The target is an HPt domain-containing protein from Maricaulaceae.

Target sequence: MLDDNRTGADTALLDGAHLHRYTGGDIALEVELYGLLRGQIISTLDALARAGNDAVLWQRLIHTLKGAARGVGAMALGEVCAAQENQPGDPAAITAIRAVAGQTLEAIDTELERRAA

Starting nanobody, numbered sequentially along the chain: DVQLVESGGGLVQPGGSLRLSCAASGFTFSIYYMGWFRQAPGKEREFIGAISPFINTTYYAISERGRFTISRDNSKNTLYLQMNSLRPEDTAVYYCAASTATVRDIYRPEKYNYWGQGTLVTVSS

The two are predicted to dock like this:
Amino acid sequence: MLDDNRTGADTALLDGAHLHRYTGGDIALEVELYGLLRGQIISTLDALARAGNDAVLWQRLIHTLKGAARGVGAMALGEVCAAQENQPGDPAAITAIRAVAGQTLEAIDTELERRAA
Amino acid sequence: DVQLVESGGGLVQPGGSLRLSCAASGFTFSIYYMGWFRQAPGKEREFIGAISPFINTTYYAISERGRFTISRDNSKNTLYLQMNSLRPEDTAVYYCAASTATVRDIYRPEKYNYWGQGTLVTVSS
């Protein structure tokens, strides 16, 4: 069960209706996809911390996260990834990605913990 | 380098209390589920409980209901376990652990990415 009131007025963090439509209402698949995105966000943040100014690695990591985020309905995360894809190693880019990624992780965990309650 | 270091273990009499700490470094503590496990000699590692990274929801094994309290302080990268009304059966090595998995997997030790070395708790008269 998805309730868009839990993401506030801006569904850009987690568009639950998008994911629900994509999975055809398969709740178990939605849980699995949220879990996969959660792991991808964390692994990407850890890898970005180690990437330095490596433009090839940066672009690969950000491109992959962008696609994963958009697929699950995490549109704000997809948007910040798109905006920062060509800014390898830029401290402002890193800060922007981490801020939105943190908000996205919180939204995922809030939703999954609510469902497990 | 990821490190989880438990402290606060020791010898305590039955009915006593003990507070364990787990100091974390080398990863973004604030976004991980954190868990406590224990292992008595000759037994499998046992889930005690876990705490969520954002909401601070705590989850406990049924056998530990009411005696143990998990908390975390993200500003200090530290996880805590308060143990009250200790019994000889609580004698074990206590481990903290960190997971990137979701709430559905927090009771499963194989879903934890990082583990501390453990701290020994002995409950004996």

Every structure and every change in binding described here is a computed prediction, and none has been measured.

What happens when Tyr33Phe removes a hydroxyl from the nanobody's CDR1? The variant is far less likely to bind, by the model, so the starting design remains the current lead. Tyr33 rests against the target's Arg38 and Asp109 and hydrogen-bonds to its Glu113. With phenylalanine, the model cannot place the nanobody reliably. Since only the hydroxyl differs, its bond to Glu113 is probably an important anchor.

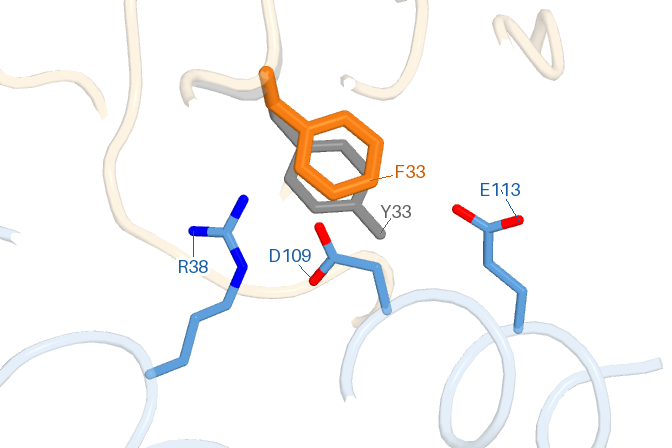
Tyr33Phe beside target Arg38, Asp109 and Glu113, with the old side chain gray, the new one orange and the target's residues blue. Each close-up shows one of several predicted models, with close polar atoms joined by dashes; the description keeps to bonds found in a majority of the models.

How does Ile55Lys in CDR2 fare? It is expected to give a stronger binder, and this variant becomes the current lead. Lysine lies against the target's Thr110, as isoleucine did, while the binder's Thr57 loses a hydrogen bond to target Glu113. These contacts do not explain the gain, though a positive charge may suit this acidic stretch of helix.

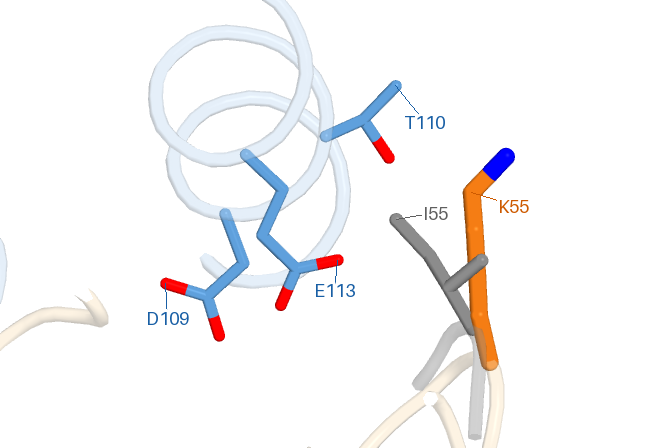
Ile55Lys with target Asp109, Thr110 and Glu113.

What does Phe54Tyr do, one position earlier in CDR2? The model rates binding as much less likely, and Phe54 stays. Phenylalanine contacts the target's Leu105, Glu106 and Asp109, whereas tyrosine loses Asp109. The added hydroxyl may be hard to accommodate, shifting the ring out of a close fit against the helix.

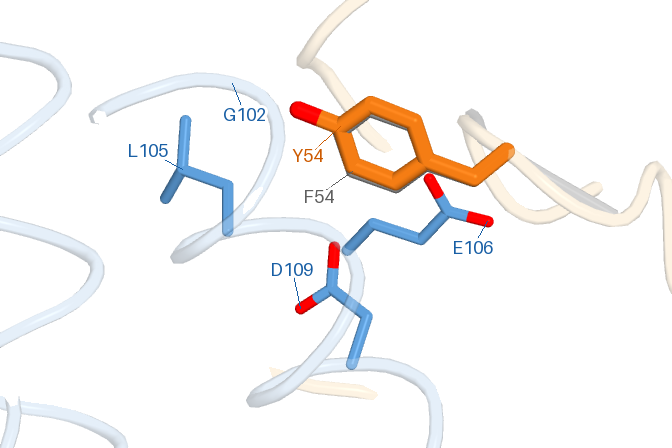
Phe54Tyr with target Gly102, Leu105, Glu106 and Asp109.

Does Tyr59Ile, also in CDR2, change the prediction? Yes, a weaker binder is expected, and the swap is dropped. Tyr59 only grazes the target's Glu113, and isoleucine makes no lasting contact with the target. So small a contact hardly accounts for the result; the ring might also support nearby binder residues.

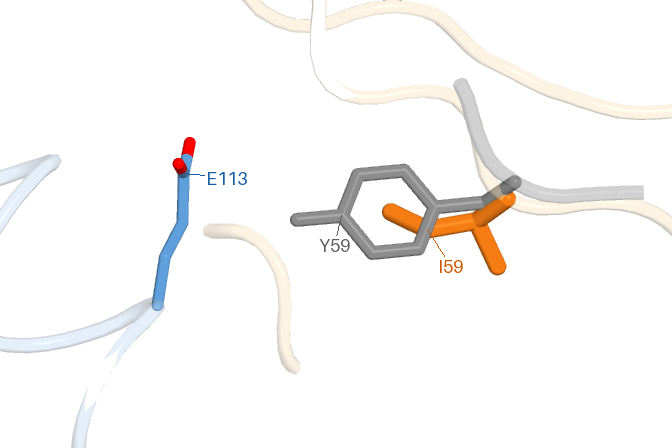
Tyr59Ile with target Glu113.

What follows when Val103Phe puts an aromatic ring into CDR3? Predicted binding becomes far less likely, so the current lead keeps valine. Phenylalanine retains valine's contacts with the target's Leu112 and Glu113 and adds Ala116. Elsewhere, however, binder Ile31 loses its backbone hydrogen bond to target Arg38, and binder Tyr33 loses its bond to Glu113. The bulkier side chain seems to gain local contact by pushing the rest of the interface out of register.

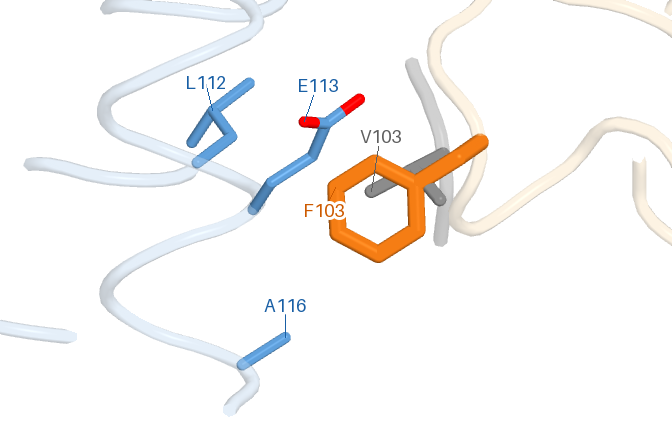
Val103Phe with target Leu112, Glu113 and Ala116.

How does the CDR3 pair Val103Pro/Arg104Tyr compare with the current lead? It is expected to be a much weaker binder and is set aside. Pro103 still touches the target's Leu112 and Glu113. Tyr104 keeps arginine's contact with target Val31 and also reaches Ala116, hydrogen-bonding to its backbone, while binder Thr57 regains its bond to Glu113. Nothing in these contacts explains the drop. Proline could strain the loop, but this round cannot separate the swaps.

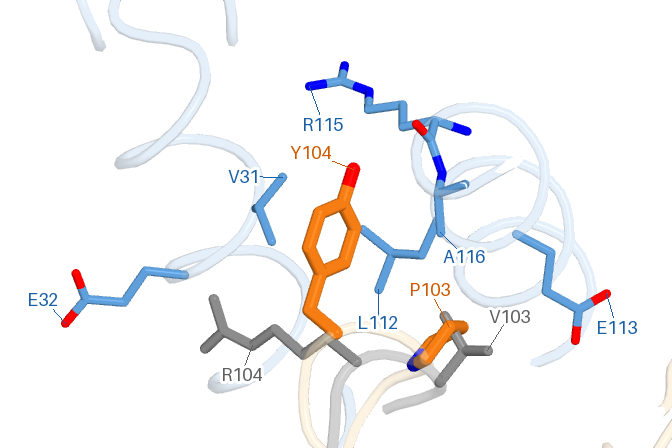
Val103Pro/Arg104Tyr with target Val31, Glu32, Leu112, Glu113, Arg115 and Ala116.

What is the effect of Pro53Glu in CDR2? By the model, the nanobody is far less likely to bind, and proline is retained. Pro53 brushes the target's Arg38 and Asp109, while the glutamate variant has no dependable predicted placement. Proline may hold the loop in shape, and a negative charge near Asp109 could be an added burden.

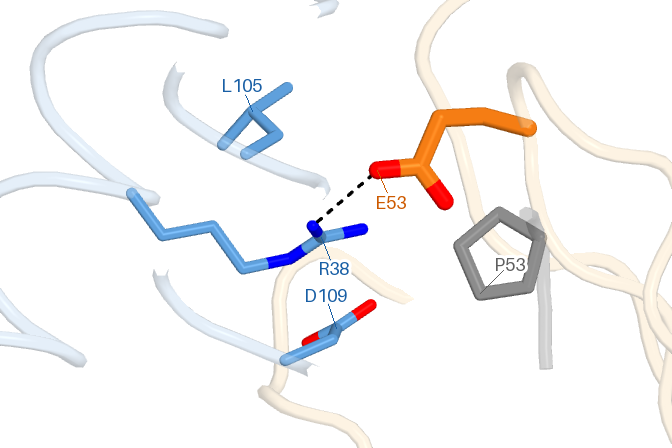
Pro53Glu with target Arg38, Leu105 and Asp109.

What if Tyr59Lys brings a positive charge to CDR2? The result is expected to be a weaker binder, leaving the current lead unchanged. Tyrosine's faint contact with target Glu113 disappears, and lysine finds no stable partner on the target despite that nearby acid. With both isoleucine and lysine ranking lower, the model appears to prefer tyrosine's ring here, for reasons the contacts leave unclear.

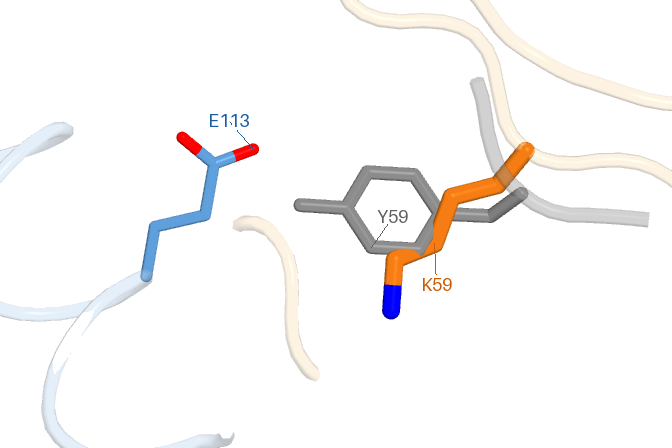
Tyr59Lys with target Glu113.

Where does Pro53Trp/Phe54Asn, changing CDR2 neighbors together, leave the design? It is much less likely to bind, according to the model, and neither swap is kept. Before, Pro53 lightly touches the target's Arg38 and Asp109, and Phe54 covers its Leu105, Glu106 and Asp109. Afterward, no bound arrangement is predicted with confidence. Bulk in place of proline, loss of the phenyl ring, or both could be responsible.

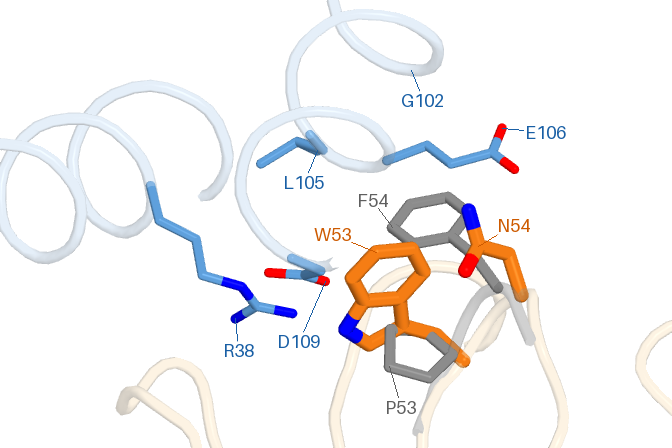
Pro53Trp/Phe54Asn laid onto the earlier design's pose, with target Arg38, Gly102, Leu105, Glu106 and Asp109.

What comes of Ile31Phe/Ser52Ala, spanning CDR1 and CDR2? The model finds this variant more likely to bind, and both swaps join Lys55 in the current lead. Phe31 preserves the backbone hydrogen bond to target Arg38 and the contacts with Ile42 and Leu105, then extends to Leu45 and Gly102. Binder Thr28 gains a hydrogen bond to target Arg98. Ala52, like serine, only skims target Glu113. Fuller coverage of a hydrophobic patch is a plausible explanation, although neither swap is tested alone.

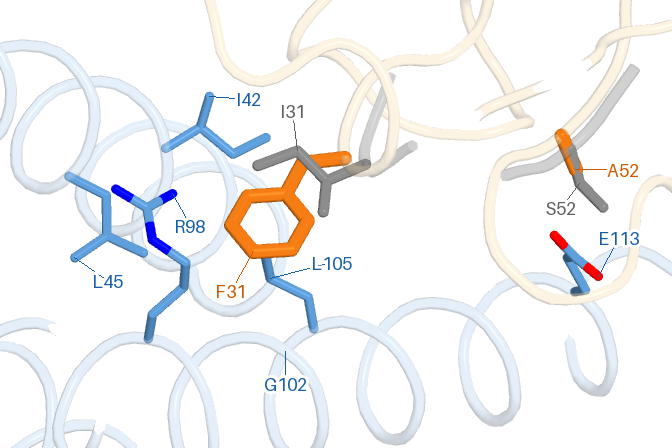
Ile31Phe/Ser52Ala with target Ile42, Leu45, Arg98, Gly102, Leu105 and Glu113.

How does the model respond to Phe27Tyr/Tyr33Asp in CDR1? It predicts a far weaker binder, so the pair is discarded. Phe27 scarcely meets target Asp46, whereas Tyr27 lies against the target's Leu45, Ala49, Ile94 and Arg98. Asp33 forms a salt bridge with target Arg38 but lacks tyrosine's bond to Glu113. Binder Thr28 trades its Arg98 bond for contacts with target Ile42, Leu45 and Asp46, while binder Lys55 and Val103 lose touch with Thr110 and Glu113, respectively. Together the swaps appear to tip the nanobody toward CDR1 and away from the acidic stretch.

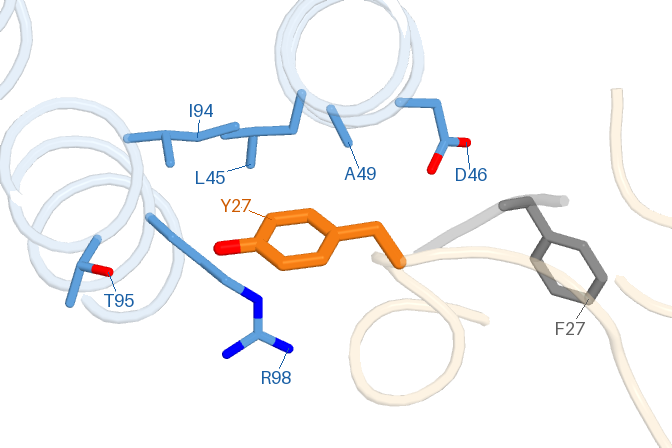
Phe27Tyr, with the old binder laid onto the new pose, near target Leu45, Asp46, Ala49, Ile94, Thr95 and Arg98.

What difference does Thr57Arg make in CDR2? The variant is about as likely to bind, by the model, and the current lead keeps threonine. A marginal contact with target Glu113 becomes a salt bridge, and binder Phe31 picks up target Arg98, but binder Lys55 leaves target Thr110. These changes may cancel, and an exposed salt bridge often adds little because water already solvates both charges.

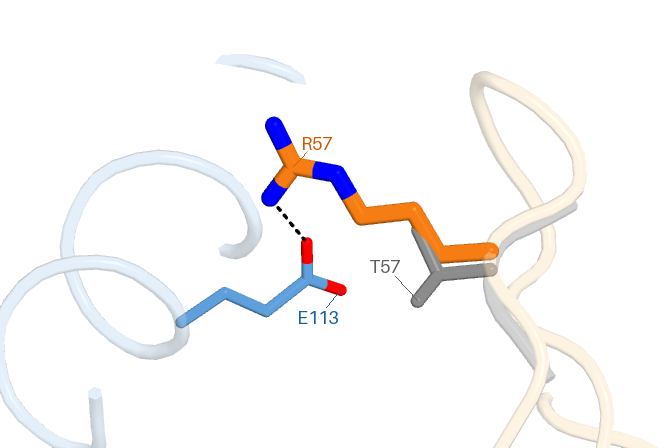
Thr57Arg with target Glu113.

How does Phe54Met/Ser99Lys, across CDR2 and CDR3, turn out? A much weaker binder is expected, and neither swap goes forward. Met54 holds on to target Glu106 but gives up Leu105 and Asp109. Ser99 has a glancing contact with target Arg38, and Lys99 has no consistent one with the target. The binder's Lys55 and Arg104 also lose target Thr110 and Val31, respectively. This fits a need for phenylalanine at position 54, though Lys99 may share the blame.

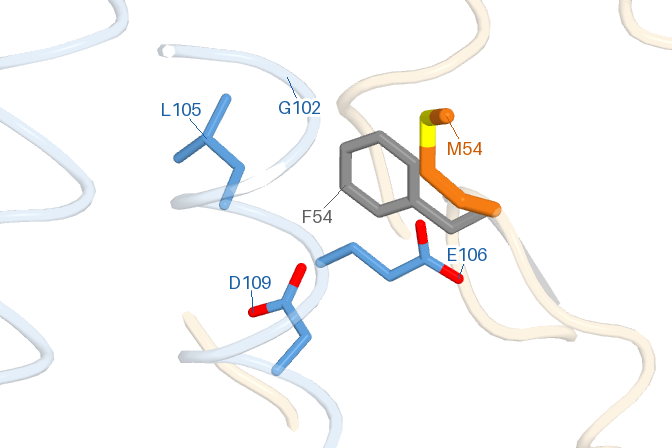
Phe54Met with target Gly102, Leu105, Glu106 and Asp109.

What does Arg104Tyr do by itself in CDR3? It makes binding more likely in the model and enters the current lead. Arginine touches only the target's Val31, whereas tyrosine spans Val31, Leu112 and Ala116. Covering this nonpolar patch apparently outweighs the loss of binder Tyr32's hydrogen bond to target Asp46. The result points to proline as the liability in Val103Pro/Arg104Tyr, although the design has since changed at positions 31 and 52.

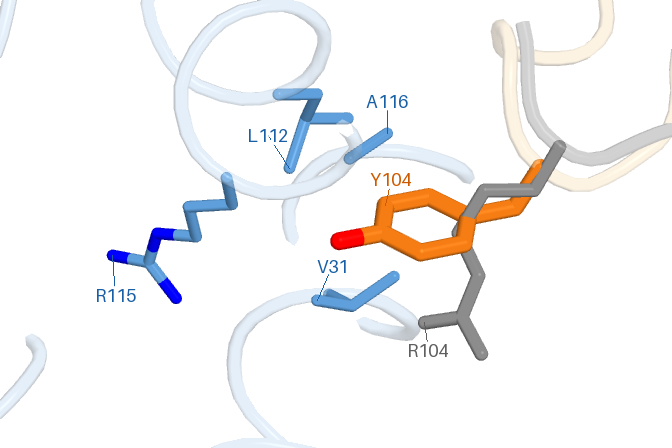
Arg104Tyr with target Val31, Leu112, Arg115 and Ala116.

What about Tyr104Leu at that same position? This variant is expected to bind more weakly, so tyrosine stays. Leucine contacts target Ala116 but loses Val31 and Leu112. Hydrophobic character alone seems insufficient: bridging these residues probably takes the length and broad face of a ring.

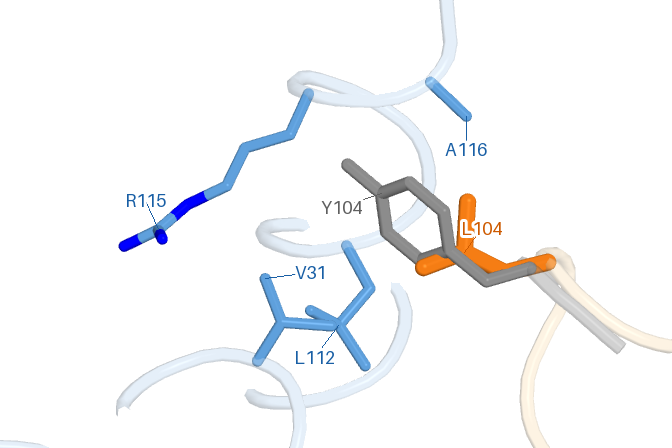
Tyr104Leu with target Val31, Leu112, Arg115 and Ala116.

What results from Tyr33Phe/Val103Pro, in CDR1 and CDR3? The modelled likelihood of binding falls sharply, and the current lead stands. Phe33 still meets the target's Arg38 and Asp109, and Pro103 its Leu112, but both positions lose Glu113, including the hydrogen bond from Tyr33. Binder Phe54 also loses target Asp109, and Lys55 loses Thr110. New hydrogen bonds from binder Thr28 and Tyr32 to target Asp46, and a Phe31 contact with target Arg98, do not compensate. The swaps' shares are unknown, but the pattern agrees with the round testing Tyr33Phe alone.

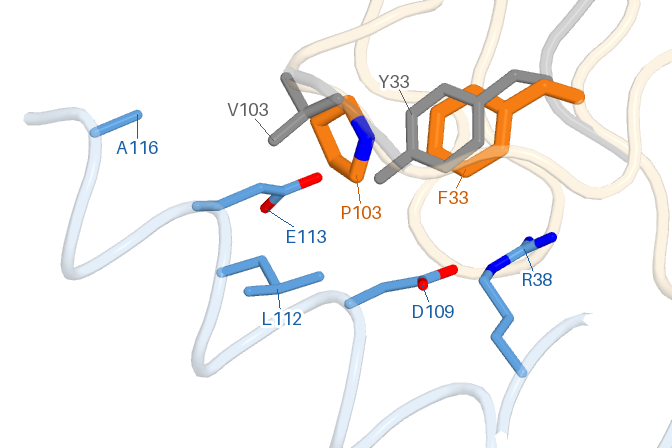
Tyr33Phe/Val103Pro with target Arg38, Asp109, Leu112, Glu113 and Ala116.

The best design of the series carries Ile31Phe/Ser52Ala/Ile55Lys/Arg104Tyr. It is expected to be a far stronger binder than the start, and its interface is predicted with confidence.

Its sequence: DVQLVESGGGLVQPGGSLRLSCAASGFTFSFYYMGWFRQAPGKEREFIGAIAPFKNTTYYAISERGRFTISRDNSKNTLYLQMNSLRPEDTAVYYCAASTATVYDIYRPEKYNYWGQGTLVTVSS

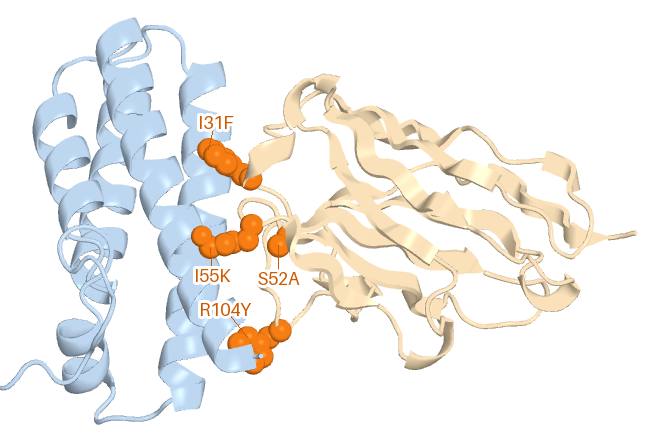
The whole final complex, with the target pale blue, the binder pale orange and the side chains that differ from the start as orange spheres.

Against this helical surface, the predictions favor aromatic side chains at particular binder positions. Tyr33 supplies a ring against target Arg38 and Asp109 and a hydroxyl for Glu113. Phe54 lays a plain phenyl ring along target Leu105, Glu106 and Asp109, and Tyr104 bridges target Val31, Leu112 and Ala116. Phe31, favored in combination with Ala52, covers the target's patch around Ile42, Leu45 and Leu105.

Around these rings, the favored design holds target Arg38 through backbone hydrogen bonds from binder Phe31, Thr100 and Ala101, with Tyr32 and Thr102 resting on target Ile42 and Leu112, respectively. In the binder, the model also prefers proline at 53, lysine over isoleucine at 55, tyrosine at 59 and compact valine at 103. It disfavors removing the hydroxyl at 33, adding one at 54, placing an acid at 53, and putting a bulky ring or probably proline at 103. Extra contacts are not predicted to help when they come at the cost of the hydrogen bond between binder Tyr33 and target Glu113.